# Minibinder interface review: RsfS

The target is ribosomal silencing factor RsfS from the Terrabacteria group.

Target sequence: MGLEPREQADAIVRAAHDRRALDIVLMDMRRVTTICDYFVICHGRSPQHLEAVREEIEEQLQEAGVRPGHVEGDRHAQWVVMDYLDVVVHIFSEETRRIYDLQRLWSDAEIVAAMETEQDEPGSGG

Starting binder: NEEEELLLRGLYAPEGGLPGPQAIKIMKSGEESPLVQEFKETLKELEEVVKKYKKDKKNREKYRKQIIELKKKLRELLPKILKEQ

Here is the predicted structure of the unmutated complex.
Amino acid sequence: MGLEPREQADAIVRAAHDRRALDIVLMDMRRVTTICDYFVICHGRSPQHLEAVREEIEEQLQEAGVRPGHVEGDRHAQWVVMDYLDVVVHIFSEETRRIYDLQRLWSDAEIVAAMETEQDEPGSGG
Amino acid sequence: NEEEELLLRGLYAPEGGLPGPQAIKIMKSGEESPLVQEFKETLKELEEVVKKYKKDKKNREKYRKQIIELKKKLRELLPKILKEQ
Repeated sequence: MGLEPREQADAIVRAAHDRRALDIVLMDMRRVTTICDYFVICHGRSPQHLEAVREEIEEQLQEAGVRPGHVEGDRHAQWVVMDYLDVVVHIFSEETRRIYDLQRLWSDAEIVAAMETEQDEPGSGG
Repeated sequence: NEEEELLLRGLYAPEGGLPGPQAIKIMKSGEESPLVQEFKETLKELEEVVKKYKKDKKNREKYRKQIIELKKKLRELLPKILKEQ
């Protein structure tokens, strides 16, 4: 078990940030579904970067005794999903993130501001 | 709606990600094949096990295993249901 759901989400955000994932967003899903508590959404610059972010998250969460229940997406994928039960992580390419736009699809969920991601993409990237 | 369906398919990775908006669409369906009924029953069981998982820390590993297996079943059912449609 290791960590409470928000602590897992925060650790995931830190790991993604440590590996320089872009525009990290934490969403509170608790009013939208009973199945998980949080989504973490971010993107990377290349397939290699997406894989590096996934690896960093797994490594840091494993150090805290937390392992995923399921990981989806191959190493050529433009969208990786890591299901930690309480938290579901979505790692996209930037293009795929814009196409699927999970924040709009789940607009009823509250966005808990992740630390620095607004600074990395202050609207000028769009 | 095709556009919404494409978005739903993509949310959970190409090969059977987590059930979410597609599960909601299936739950709201007016017609129920045996596969749709099994999906709804499995989803309902998943919701109940998640509640136990959150309340009963002594048995958390047992419920974690059940949750993983139920999600696997949903991932296996979903493409079959989408083929029927």

All structures and binding changes here are computational predictions, unconfirmed by measurement.

## The central loop and helices 2 and 3

The first mutant combines L11H, G20I and R75S. Binder L11 grazes target V81, G20 has no stable partner, and R75 rests on target H70. The predicted verdict is strongly detrimental. No reliable pose emerges, so contacts cannot explain the loss, and the starting binder remains the parent sequence.

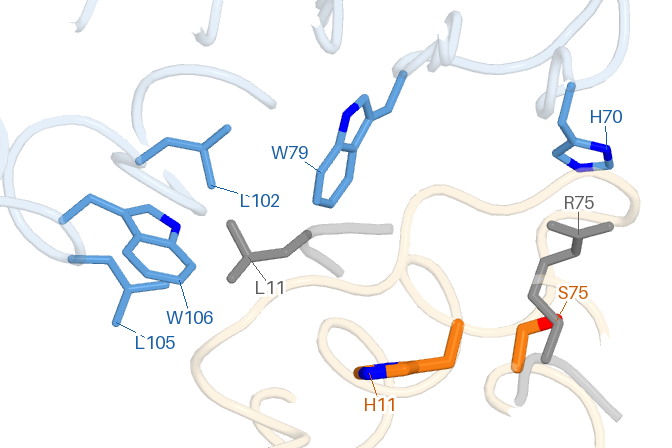
L11H and R75S overlaid on the earlier pose, with old side chains gray, new ones orange, and target H70, W79, L102, L105 and W106 blue. Each close-up shows one of several predicted models, with close polar atoms joined by dashes; only those that persist from model to model count as bonds in the text.

L46Y and E47I alter helix 3, where L46 packs against target I35 and E47 brushes target T34 and I35. The predicted call is reduced binding. In a shifted pose, Y46 hardly reaches I35, I47 finds no partner, and binder K57 loses its salt bridge to target E4. Tyrosine may be too bulky here.

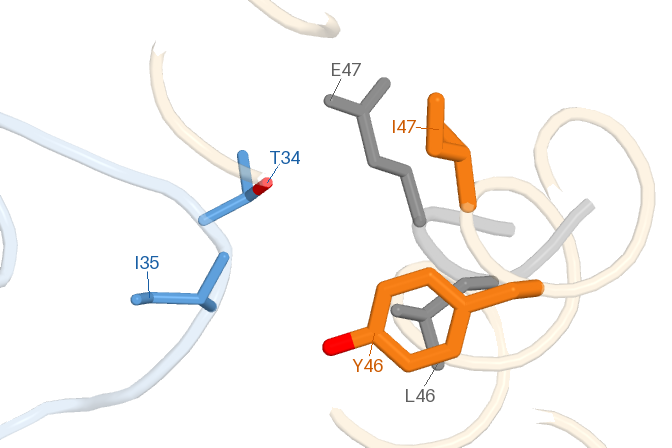
L46Y and E47I beside target T34 and I35.

Next come L18Y, I24M and E47S; of the old residues, only E47 touches the target, lightly. In silico, affinity should stay about the same, so the parent sequence stands. The pose moves and Y18 packs against target W79, Y100, L102 and L105. Why this brings no net gain is unclear.

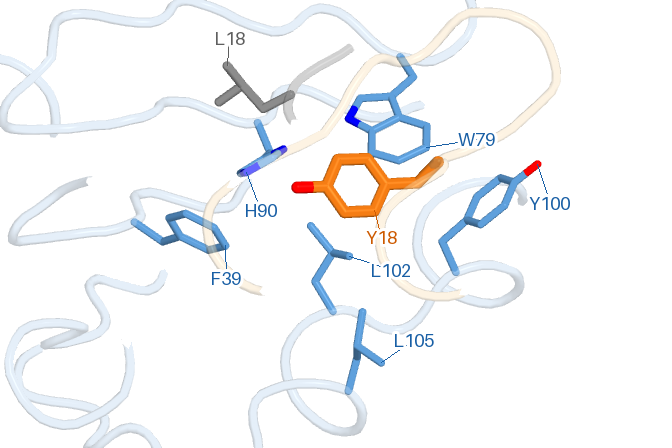
L18Y near target W79, Y100, L102 and L105, with the old binder overlaid on the new pose.

L11I, E15K and Y53R replace a leucine grazing target V81, an unengaged glutamate and a tyrosine lying on target L85. The modelled verdict is beneficial, and this becomes the parent sequence. As the pose adjusts, I11 brushes target W106, K15 packs against target E72, W79 and V81, and R53 keeps L85 while forming a salt bridge with target D86. Added positive charge plausibly suits these acidic sites, though no change is isolated.

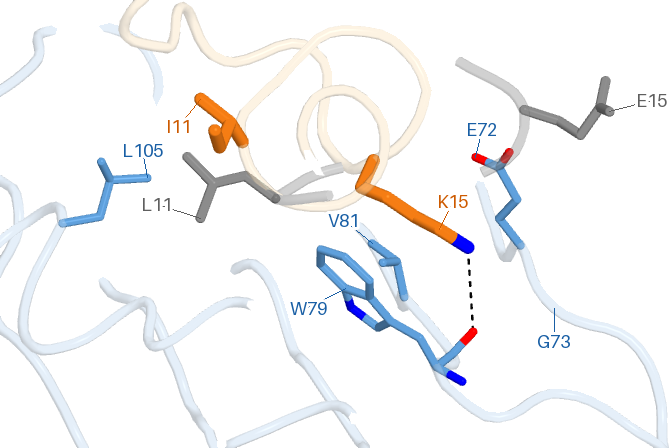
E15K and L11I near target E72, W79, V81 and L105, with the old binder overlaid on the new pose.

## Helices 1 and 4 and their neighbours

E5K and R9S change helix 1 residues that lack stable target contacts. The prediction is enhanced binding, and both are carried forward. In the new pose, K5 packs against target L105 and W106, hydrogen-bonds to the L105 backbone and pairs with target D108. S9 hydrogen-bonds to W106, and binder E2, L6 and L8 gain packing. A small residue at 9 may let the helix settle closer.

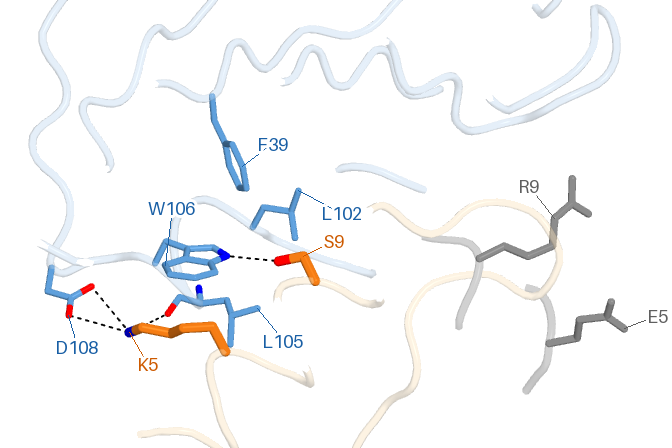
R9S and E5K near target F39, L105, W106 and D108, with the old binder overlaid on the new pose.

In helix 4, I68M and R75A replace residues resting on target G69 and H70, respectively. In silico, this mutant should lower affinity. The pose shifts, and M68 spreads across target G69, H70 and L85 while A75 loses contact. Methionine's extra reach apparently cannot offset losing the arginine or rearranging helix 1.

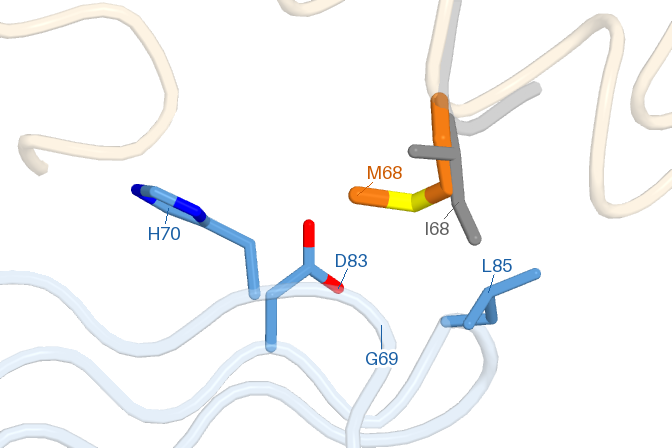
I68M beside target G69, H70, D83 and L85.

K5M and L8E change the lysine engaging target L105, W106 and D108 and a leucine packed against target I35 and W106. The computed verdict is detrimental. The binder shifts: M5 disengages, E8 only skims target Y100, and S9 loses its hydrogen bond. Methionine cannot supply lysine's polar interactions, and glutamate probably suits this hydrophobic patch poorly.

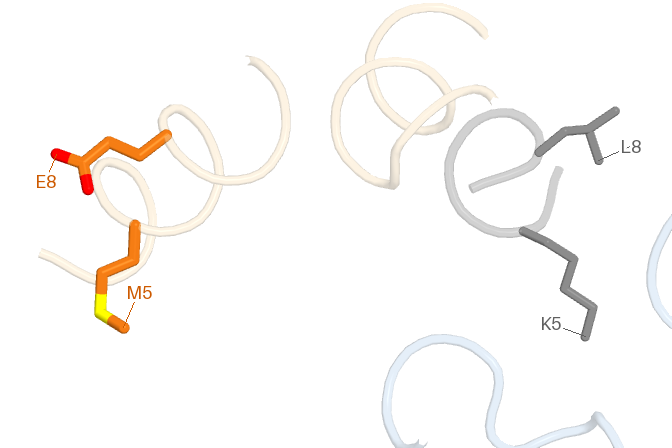
K5M and L8E, with the old binder overlaid on the new pose and no target residue close enough to draw.

L6D and R53N remove a leucine on target L105 and the arginine that meets target L85 and D86. The predicted call is sharply reduced binding. With the pose altered, D6 only grazes target V32 through I35, N53 has no partner, and binder E2 and K5 leave L105. Losing hydrophobic packing and a salt bridge together probably weakens separate anchors.

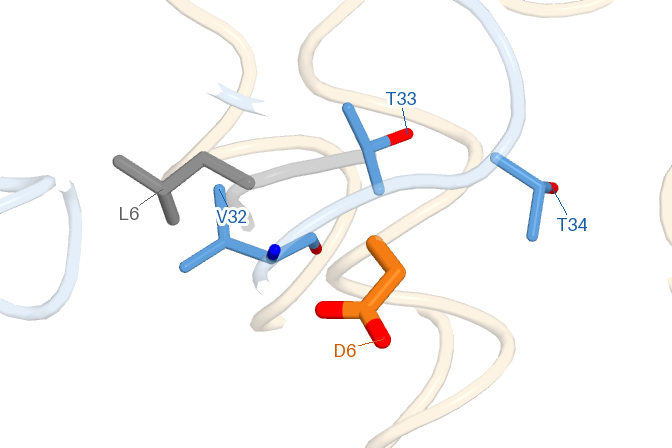
L6D near target V32, T33 and T34, with the old binder overlaid on the new pose.

## Around the central loop

Y12I and P19M replace a tyrosine packed against target I35, F39, D83 and V88, and a proline with no stable contact. In silico, affinity should rise, and this mutant becomes the parent sequence. Neither new residue holds a target contact. Instead, binder E2 moves from target L105 to hydrogen-bond with target T33, and L6 moves onto I35. The benefit seems indirect, perhaps from reseating helix 1.

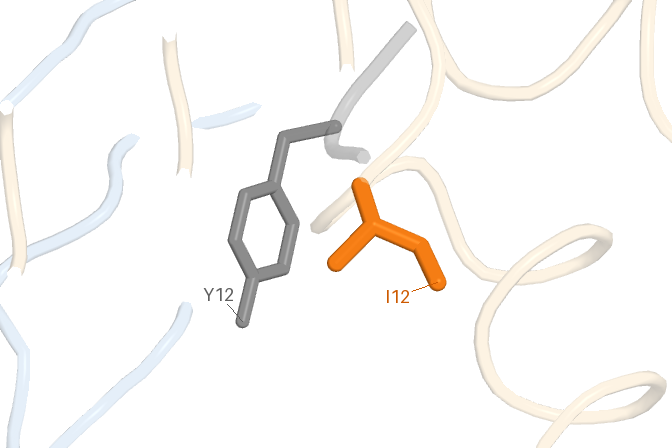
Y12I, with the old binder overlaid on the new pose and no target residue close enough to draw.

S9Y and P14N change a serine that touches target F39 and hydrogen-bonds to target W106, and a proline skimming target E72. The modelled verdict is strongly detrimental. Y9 packs against target I35 and W106 without the hydrogen bond, N14 is unengaged, and binder E2 leaves target T33 as the pose shifts. The large ring may displace helix 1.

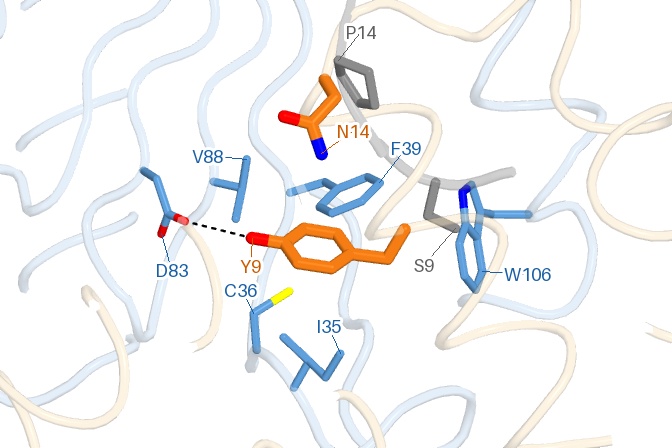
S9Y and P14N with target I35, F39, V88 and W106, the old binder overlaid on the new pose.

K15Q, G16I and R75L come together. K15 has a backbone hydrogen bond with target E72, G16 brushes target E72, W79 and V81, and R75 now hydrogen-bonds to target H70 as well as packing there. The prediction is much weaker binding. Q15 still bonds to E72, but I16 and L75 lack partners. Losing the H70 bond or glycine's backbone freedom could be responsible.

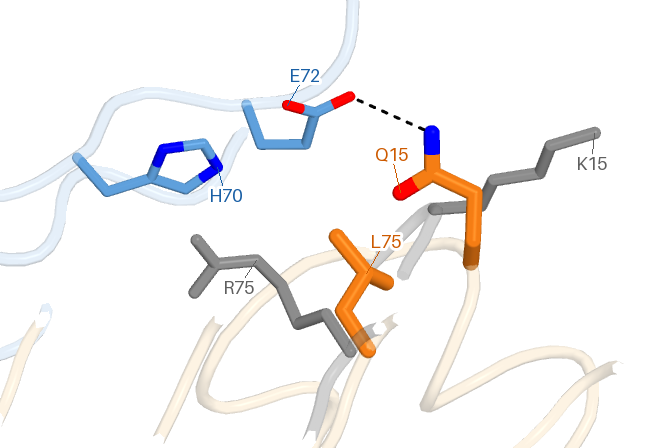
K15Q and R75L beside target H70 and E72.

## The faces of helices 3, 4 and 1

R53I, R64E and R75Q remove binder arginines. R53 pairs with target D86, and R75 bonds to target H70. R64 packs against target R67 and L85 and hydrogen-bonds to the backbone of target R67 and P68. In silico, affinity should fall steeply. I53 disengages, E64 keeps only L85, and Q75 barely reaches H70. Although R64E removes a like-charge pairing with R67, glutamate cannot donate hydrogen bonds to backbone carbonyls, which may matter more.

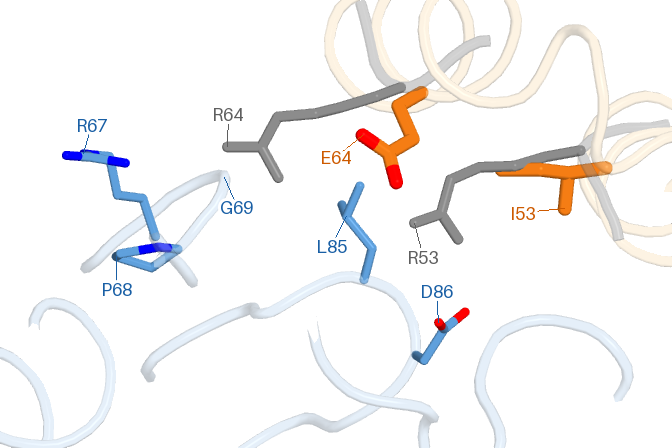
R64E and R53I near target R67, P68, L85 and D86.

L8I, V50L and I67V alter residues packed against target L105, T34 and L85, respectively. The computed verdict is detrimental. I8 and V67 keep their partners, while L50 switches to target I35. The contacts explain little, though side-chain shape may matter even among similar hydrophobic residues.

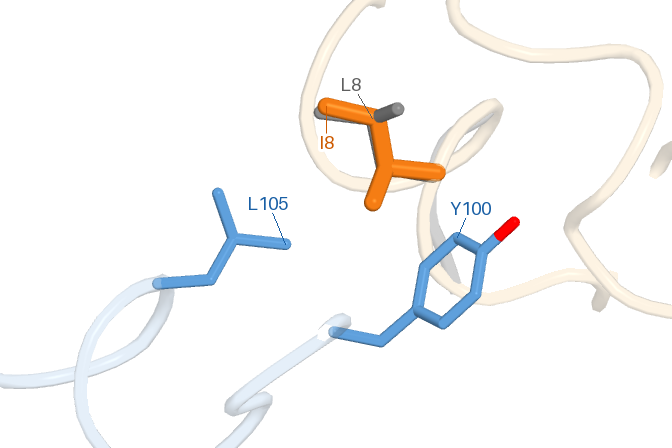
L8I beside target Y100 and L105.

E47K and V50I change a glutamate brushing target T34 and I35 and the valine on T34. The predicted call is reduced binding. K47 stays peripheral, I50 moves to I35, and binder E2 loses target T33. Both larger residues tried at 50 abandon T34, suggesting that valine fits better.

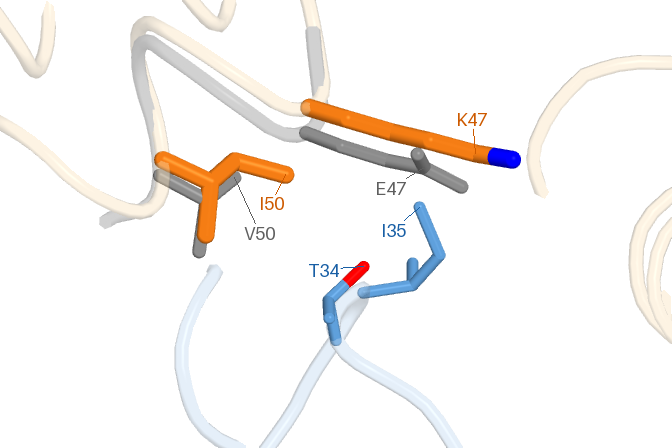
V50I and E47K beside target T34 and I35.

K5E, L8E and S9K replace the helix 1 residues that collectively hold target F39, L105 and W106. In silico, affinity should drop. All three positions disengage, and binder M19 lands on target T33, I35 and F39 in a shifted pose. These charges probably fit the largely hydrophobic surface poorly.

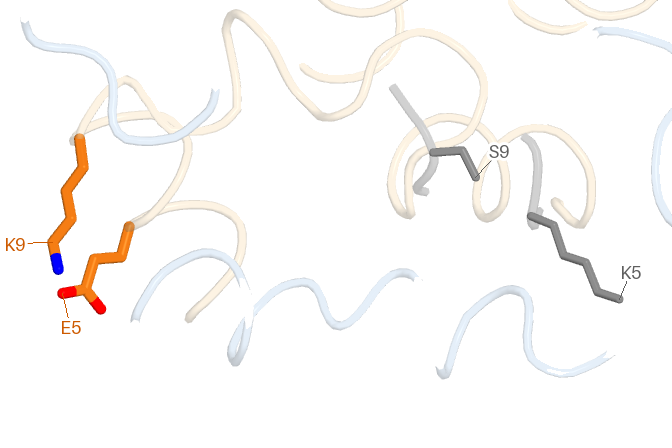
S9K and K5E, with the old binder overlaid on the new pose and no target residue close enough to draw.

P14N, G16A and R75H change loop residues that graze target E72 and the arginine bonded to target H70. The modelled verdict is detrimental. N14 and A16 still skim E72, but H75 loses contact. Every replacement of R75 accompanies a predicted loss, suggesting that its reach matters, although none is tested alone.

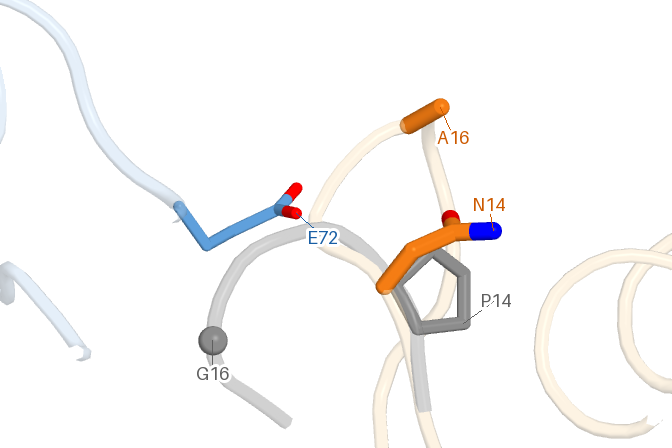
G16A and P14N near target E72, with the old binder overlaid on the new pose.

## What RsfS wants from a binder

The best design carries E5K, R9S, L11I, Y12I, E15K, P19M and Y53R. It is predicted to bind far better than the starting binder, with a confidently modelled interface.

Final binder: NEEEKLLLSGIIAPKGGLMGPQAIKIMKSGEESPLVQEFKETLKELEEVVKKRKKDKKNREKYRKQIIELKKKLRELLPKILKEQ

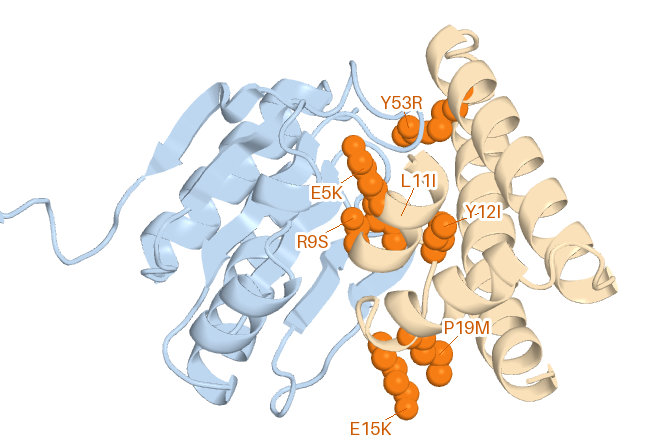
The final complex, with the target pale blue, the binder pale orange and changed side chains as orange spheres.

The predictions favor helix 1 lying against target I35, F39, L105 and W106. That means lysine at binder position 5, leucines at 6 and 8, and a small hydrogen-bonding serine at 9, with E2 bonding to target T33 and T34. Binder I11 covers target F39 and V88, while L18 rests on target Y100.

On helices 3 and 4, they favor modest aliphatic side chains: binder L46 on target I35, V50 on target T34, and I67 and I68 on target L85. Long charged residues complete the interface. Binder R53 and R60 pair with target D86, K54 with target D37, K71 with target D83, and E61 with target R67. Binder R64 bonds to the target backbone at R67 and P68, and R75 to target H70.

The predictions disfavor acids at binder positions 5, 6 and 8, extra bulk at 9, 16, 46 or 50, and replacing R53, R64 or R75. These preferences are inferred from combined changes, and added contacts alone do not ensure better predicted binding.